The target is a histidine-containing phosphotransfer (HPt) domain from a Bacillota protein, a kind of domain known for relaying phosphoryl groups in bacterial signalling. The site is a helical surface that mixes nonpolar and small polar side chains with charged ones. The binder is a nanobody, numbered sequentially along its chain instead of by an antibody scheme. All structures and outcomes described here come from computation, and none is a laboratory measurement.

Target sequence: MGLIENVFFLDTEAGLAYCGDDEELYGEILEEYVEANHLEKLEKLFVEKNWPDYQINIHAVKSSSKTIGAFELYEHAMALERACKDSDTEYILLNHADVMEEYRHMVSNIKEALSED

Starting nanobody: QVQLVESGGGLVQAGGSLRLSCAASGRTILIDATGWFRQAPGKEREFVAVVYWFEGDTDYAHSVKGRFTISRDNAKNTVYLQMNSLKPEDTAVYYCAVLSIFDGSYEWDYWGQGTQVTVSS

Modelled complex:
Amino acid sequence: MGLIENVFFLDTEAGLAYCGDDEELYGEILEEYVEANHLEKLEKLFVEKNWPDYQINIHAVKSSSKTIGAFELYEHAMALERACKDSDTEYILLNHADVMEEYRHMVSNIKEALSED
Amino acid sequence: QVQLVESGGGLVQAGGSLRLSCAASGRTILIDATGWFRQAPGKEREFVAVVYWFEGDTDYAHSVKGRFTISRDNAKNTVYLQMNSLKPEDTAVYYCAVLSIFDGSYEWDYWGQGTQVTVSS
């Protein structure tokens, strides 16, 4: 079973387009997505209420998620990034947990898909 | 994984203009943001301008705002810095740098070799 079939939860057409339709490169980008996992750092920064560093880390989640075709997570990360820029800490406090759970599942699902290829 | 080459530097009179180019090659899919920095002799490197890949947002150091414009040409993987109304204090080696889509730190991942800008009075 091919990698593309294993990552059915991604918009792989978009992800491949960003990679110039290079499936090997797309796979490498997915591996880096899993390795670069910002979840632990974001949880720590949330507890510390360090919004400047949180903004930088959630920006990385936003950009990398769009690149691989994870558009729902991209949109949710973008909303958290915007909240940081607008100093809307109430939005961050309300939505952080749900977005982190979504991110955790995304990383886990990609990791599983890569191991089956 | 990303190689950057600056060009366009040179000697110019105060009040003049220059356009710098930063050409990227290699794994350019990694690029989230491209920034310009400068370092004058005996001084620490300082931020000048940045442009972000997906949203196209830009930001500038206060000292250059209104005089410098950062722009990009995605088809050529090239970012430009248009420098107008140049002053002697703009004299420096100008570097471009790239921030990776995966980087969650303040440190820029890839740097060019630099191009000299000299503004004579």

At the start, the binder's CDR1 lies by target Tyr18, Ile29 and Glu32, its CDR2 reaches His59, Lys62 and Lys66, and its CDR3 runs from Thr67 across to His38 and Ile56. Every mutation is in the binder. Each mutant is built on, and compared with, the best design so far, called the reference.

## Mutant 1: I101T

I101T, in CDR3, is predicted to diminish binding sharply. Binder Ile101 rests against target Ser63 and Thr67, whereas the threonine mutant cannot be placed on the target with confidence. Threonine keeps the branching but is shorter and more polar, so it probably covers this patch less well.

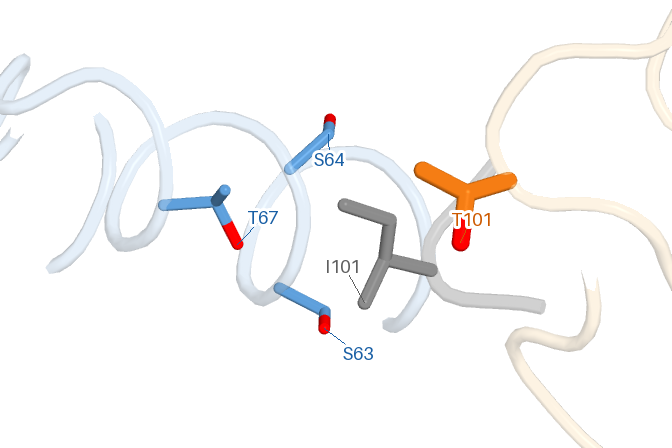
I101T beside target Ser63, Ser64 and Thr67, with the old side chain in gray, the new one in orange and target residues in blue. The close-ups each come from a single predicted structure, whose polar contacts are dashed; the description keeps to bonds found in a majority of the models.

## Mutant 2: S105I

With S105I in CDR3, the nanobody is expected to be a weaker binder. Its Ser105 only grazes target Ile56. An isoleucine might seem a good partner there, but the mutant has no reliable bound arrangement, and so faint an original contact does not explain the loss.

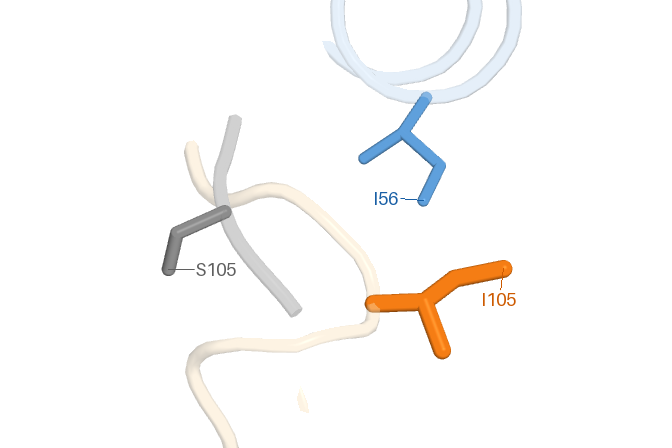
S105I near target Ile56, with the mutant laid onto the earlier design's pose.

## Mutant 3: R27Y

R27Y, in CDR1, is predicted to diminish binding. Binder Arg27 forms a salt bridge with target Glu32, which neutral tyrosine cannot reproduce. The mutant's placement is uncertain, but losing the charge pair is a likely cause.

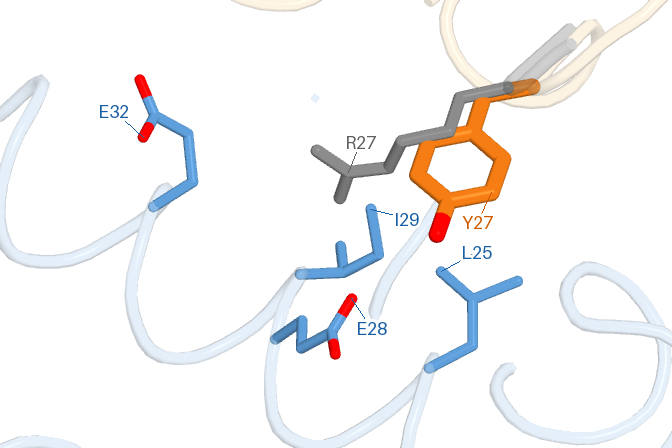
R27Y with target Leu25, Glu28, Ile29 and Glu32.

## Mutant 4: G104Y

The CDR3 mutant G104Y is expected to be a weaker binder. Binder Gly104 hydrogen-bonds through its backbone to target Lys41 and Asn57, and no dependable complex emerges with tyrosine. Where the backbone comes this close to the target, there may be no room for a large ring.

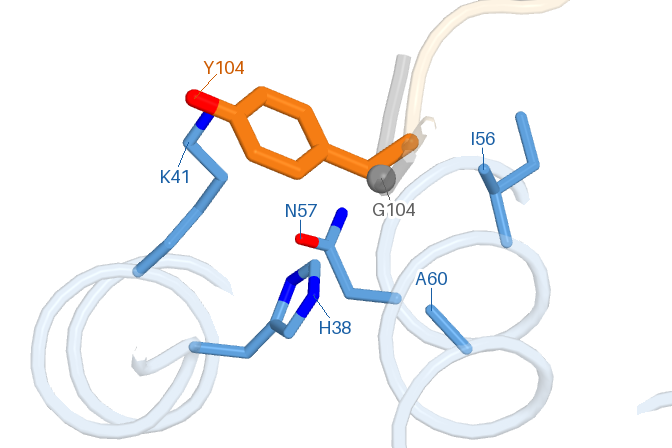
G104Y among target His38, Lys41, Ile56, Asn57 and Ala60.

## Mutant 5: D32E + F54D

Combining D32E in CDR1 with F54D in CDR2 is predicted to diminish binding. In the reference, binder Asp32 hydrogen-bonds to target His59 and Ser63, while binder Phe54 lies against target Tyr18, Ser63 and Lys66. The mutant's binding mode is unresolved. Lengthening the acid could misplace its hydrogen bonds, and replacing the ring removes nonpolar surface, but the two effects cannot be separated.

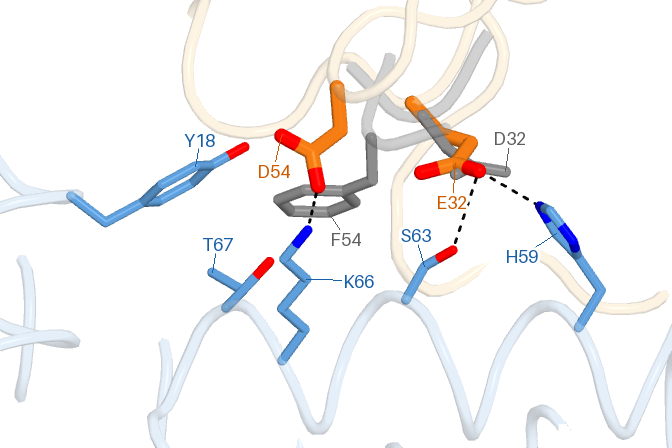
D32E + F54D with target Tyr18, His59, Ser63, Lys66 and Thr67.

## Mutant 6: S100D

S100D, in CDR3, is predicted to boost binding. Binder Ser100 has no persistent contact with the target, and the aspartate merely brings a negative charge near target Glu32, which would normally be unfavorable. The contacts therefore do not explain the gain, though an effect on loop shape is possible. S100D is carried forward in the new reference.

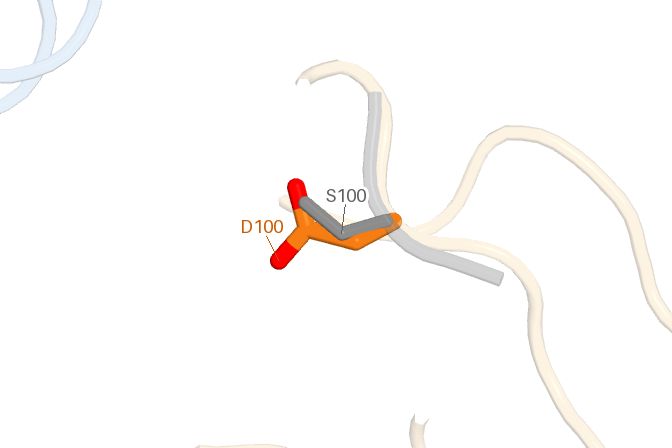
S100D, with no target residue close enough to be drawn.

## Mutant 7: D32L

D32L, in CDR1, is expected to give a much weaker binder. Leucine is broadly similar in shape to binder Asp32 but cannot make its side-chain hydrogen bonds to target His59 and Ser63. The mutant finds no well-defined position on the target, suggesting that this spot needs polar pairing as well as fit.

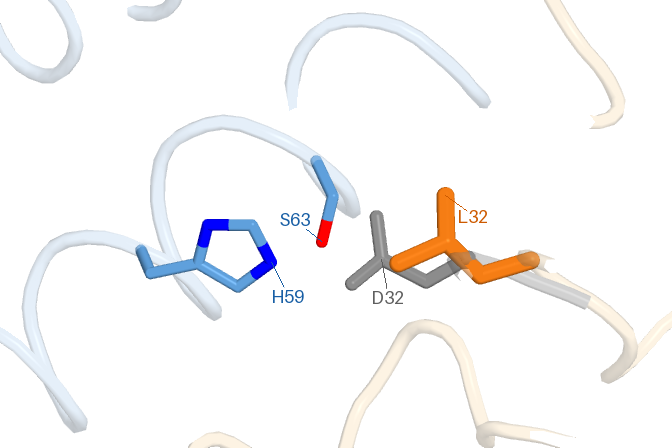
D32L next to target His59 and Ser63.

## Mutant 8: L30I

The CDR1 swap L30I is predicted to diminish binding. Binder Leu30 brushes target Ile29 and Glu32, while isoleucine keeps no lasting contact. Elsewhere, binder Ile29 gains packing with target Leu25, binder Glu55 with target Lys62, and binder Phe102 with target Ile29. These additions leave the decline unexplained, although branching closer to the backbone might disturb the loop.

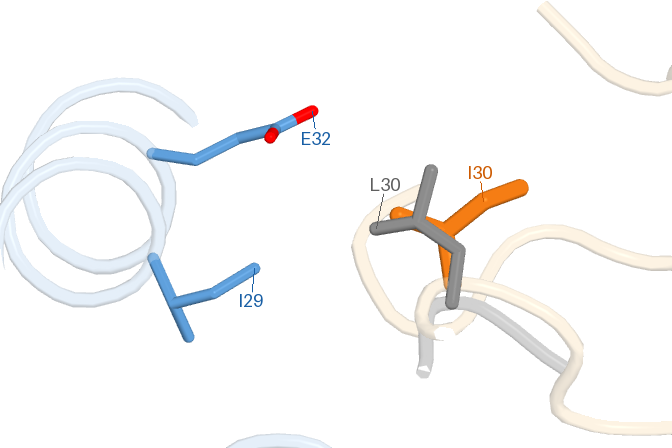
L30I near target Ile29 and Glu32.

## Mutant 9: F54Y + F102I

F54Y in CDR2 and F102I in CDR3 together are expected to make a far weaker binder. In this reference, binder Phe54 contacts target Tyr18, Lys66 and Thr67. Binder Phe102 nestles among target Glu32, Tyr33, Ala36 and Ser64, with its backbone hydrogen-bonded to target His38. The mutant cannot be positioned reliably. Isoleucine may fill the ring's space poorly, but this pair does not isolate either mutation.

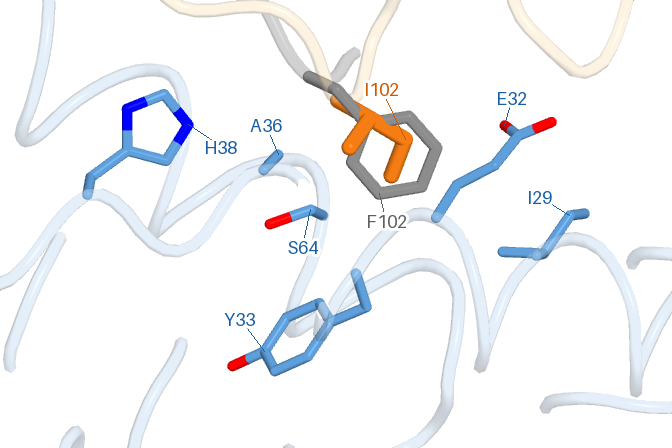
F102I among target Ile29, Glu32, Tyr33, Ala36, His38 and Ser64.

## Mutant 10: G104E

G104E, in CDR3, is predicted to diminish binding greatly. The backbone hydrogen bond from binder Gly104 to target Asn57 gives way to glutamate packing against target His38. Binder Phe102 loses its own backbone bond to His38, and binder Ile29 and Ile101 both leave target Thr67. New contacts, of binder Ile101 with target Ser64 and binder Phe102 with target Ile29, evidently do not compensate. As with tyrosine, the side chain seems too large, here apparently shifting the loop.

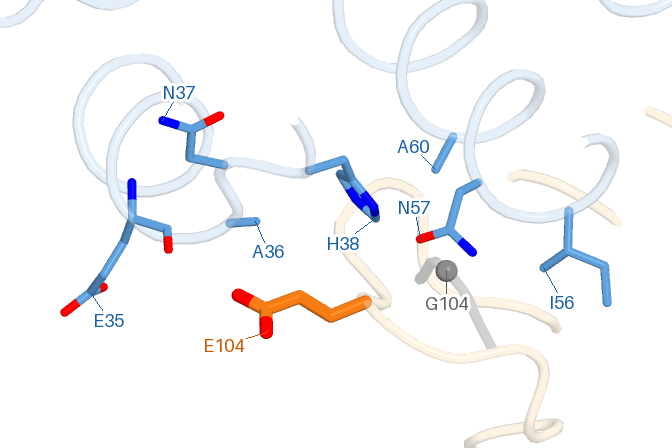
G104E with target Ala36, His38, Ile56, Asn57 and Ala60.

## Mutant 11: F102L

With F102L in CDR3, a much weaker binder is expected. The fit of binder Phe102 against target Glu32, Tyr33, Ala36 and Ser64 is replaced by an uncertain complex. Leucine is also hydrophobic, so the size and flat shape of the ring probably matter.

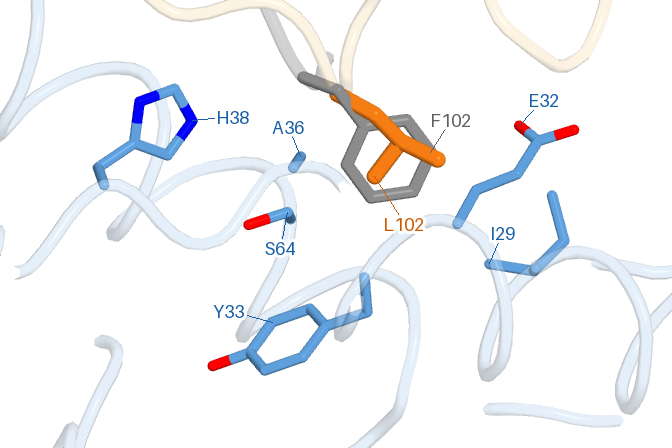
F102L among target Ile29, Glu32, Tyr33, Ala36, His38 and Ser64.

## Mutant 12: F54W + I101Y

Pairing F54W in CDR2 with I101Y in CDR3 is predicted to diminish binding severely. Binder Trp54 keeps the phenylalanine's partners, adds target Ser63 and hydrogen-bonds to target Thr67. Binder Tyr101 keeps Ser63 but trades Thr67 for Ser64. Binder Ile29 also leaves Thr67, gaining target Leu25 and a backbone bond to target Tyr18, which binder Trp53 now touches too.

Meanwhile, binder Phe102 loses target Ala36 and its backbone bond to His38. The added bulk may unseat CDR3 despite the new contacts, though neither mutation can be blamed individually.

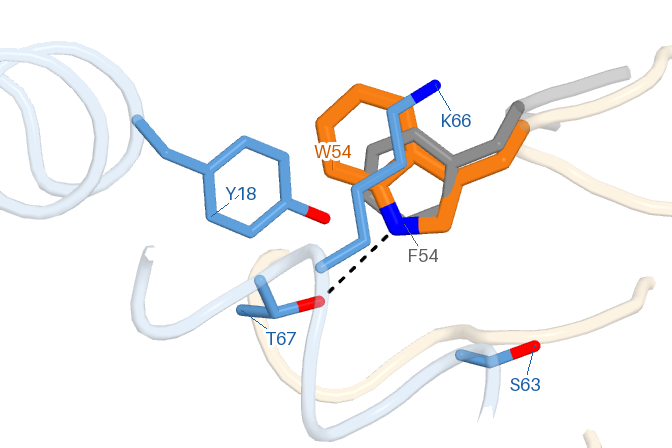
F54W with target Tyr18, Ser63, Lys66 and Thr67.

## Mutant 13: F102Y

F102Y, in CDR3, is expected to yield a far weaker binder. Tyrosine keeps the ring that binder Phe102 sets against target Tyr33 and its neighbors, yet no trustworthy bound structure results. The site may lack room or a partner for the hydroxyl. Taken with leucine, this suggests a close match to phenylalanine itself.

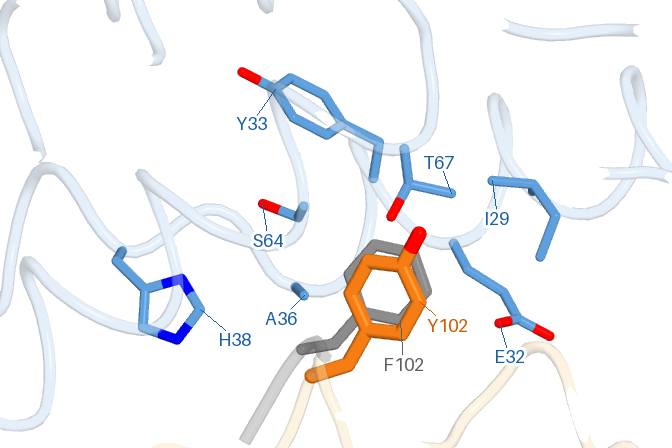
F102Y with target Ile29, Glu32, Tyr33, Ala36, His38 and Ser64.

## Mutant 14: F54Y

On its own, F54Y in CDR2 is predicted to diminish binding. Binder Phe54 spans target Tyr18, Lys66 and Thr67, but tyrosine retains only Tyr18, while binder Ile29 picks up target Leu25. The hydroxyl may push the ring off part of its footing. The decline is milder than for F54Y + F102I, implying that F102I adds to that pair's loss.

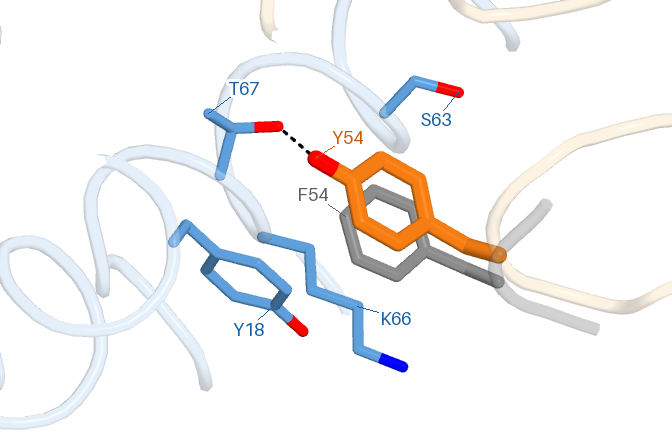
F54Y with target Tyr18, Ser63, Lys66 and Thr67.

## Mutant 15: D32R + Y106L

The mutant with D32R in CDR1 and Y106L in CDR3 is expected to be a much weaker binder. Binder Arg32 lies against target His59, Ala60 and Ser63 but lacks the aspartate's hydrogen bonds. Binder Leu106 contacts target Ile56, as the tyrosine does. The missing bonds are a plausible cause, in line with D32L, although Y106L may contribute.

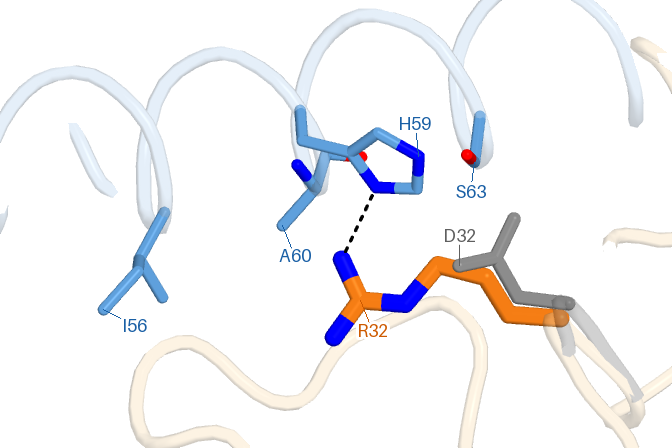
D32R near target Ile56, His59, Ala60 and Ser63.

## Mutant 16: I29V

I29V, in CDR1, is predicted to boost binding. Binder Ile29 contacts target Tyr18, Cys19, Ile29 and Thr67, and valine keeps these except Thr67 while gaining Leu25. Binder Ile101 also gains target Ser64. The smaller branched side chain may settle more easily into this largely nonpolar patch, although similar new contacts also appear in less favorable mutants. I29V joins S100D in the reference.

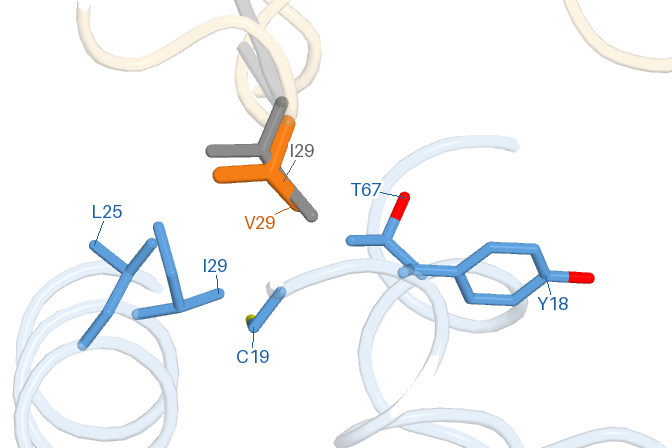
I29V among target Tyr18, Cys19, Leu25, Ile29 and Thr67.

## Mutant 17: W53R + G104A

With W53R in CDR2 and G104A in CDR3, the nanobody is expected to be a stronger binder. Binder Trp53 has no consistent target contact, and arginine only skims target Tyr18. Binder Ala104 exchanges glycine's backbone bond to target Asn57 for packing against Ile56 and Asn57, and binder Phe102 gains target Ile29. A methyl group may fit where tyrosine and glutamate are too large, but neither mutation is tested alone. Both enter the reference.

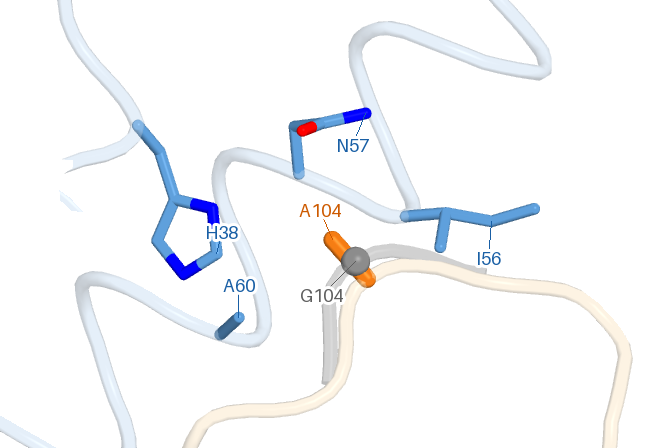
G104A with target His38, Ile56, Asn57 and Ala60.

## Mutant 18: F102L

Made on this updated reference, F102L in CDR3 is again predicted to diminish binding, though less steeply. Binder Leu102 keeps target Glu32 and the backbone bond to His38 but loses Ile29, Tyr33, Ala36 and Ser64. Binder Ile101 loses target Ser64 as well. Leucine appears to hold the backbone in place without filling the ring's space, and the reference stands.

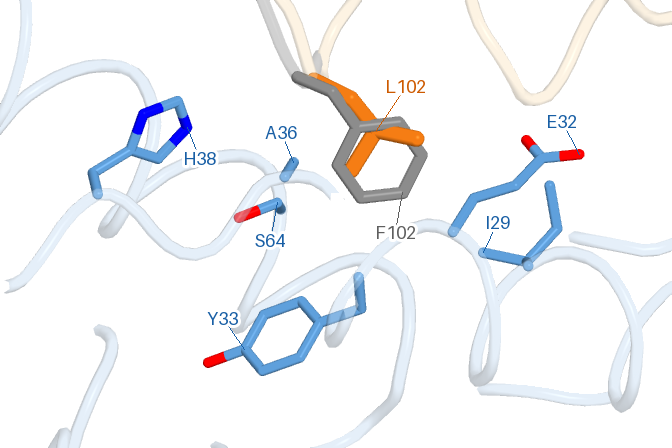
F102L among target Ile29, Glu32, Tyr33, Ala36, His38 and Ser64.

## The final design

The best design overall is mutant 17, carrying I29V + W53R + S100D + G104A. It is expected to be a much stronger binder than the starting nanobody, and its interface is modelled with confidence.

Final sequence: QVQLVESGGGLVQAGGSLRLSCAASGRTVLIDATGWFRQAPGKEREFVAVVYRFEGDTDYAHSVKGRFTISRDNAKNTVYLQMNSLKPEDTAVYYCAVLDIFDASYEWDYWGQGTQVTVSS

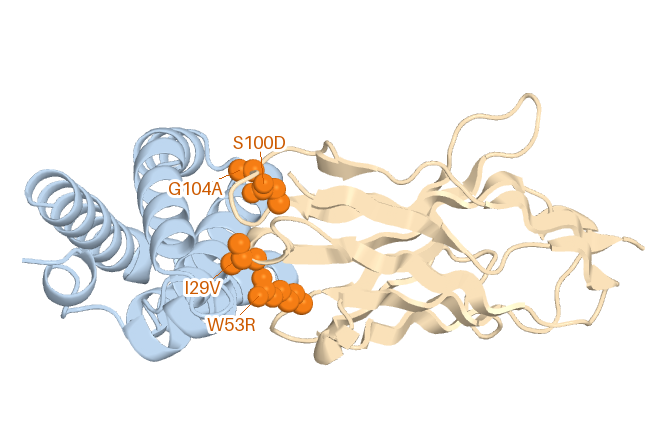
The whole final complex, with the target in pale blue, the binder in pale orange and side chains that differ from the start as orange spheres.

## What this target wants from a binder

In CDR3, the predictions favor phenylalanine at 102, set against target Ile29, Glu32, Tyr33, Ala36 and Ser64 with its backbone bonded to His38. Beside it, they favor isoleucine at 101 over target Ser63, Ser64 and Thr67, and a very small residue at 104 by target Ile56 and Asn57. Serine is preferred to isoleucine at 105, and aspartate to serine at 100, for reasons the contacts do not reveal.

In CDR1, they favor arginine at 27, which pairs with target Glu28 and Glu32 in the final design. Position 29 suits a compact hydrophobic valine against target Tyr18, Cys19, Leu25 and Ile29, position 30 leucine, and position 32 an aspartate that hydrogen-bonds to target His59 and Ser63. In CDR2, phenylalanine is favored at 54, across target Tyr18, Ser63, Lys66 and Thr67.

Other binder residues support the modelled interface without being varied individually. Tyr52 rests on target His59, Glu55 pairs with target Lys62 and hydrogen-bonds to Tyr74, and Tyr106 lies on target Ile56 and hydrogen-bonds to Asp53.

The predictions argue against bulk at 104, threonine at 101, hydroxyls on the rings at 54 and 102, an aliphatic replacement at 102, and giving up the polar pairings at 27 and 32. Extra contacts alone are a poor guide, especially when they come at the cost of how binder Phe102 is seated.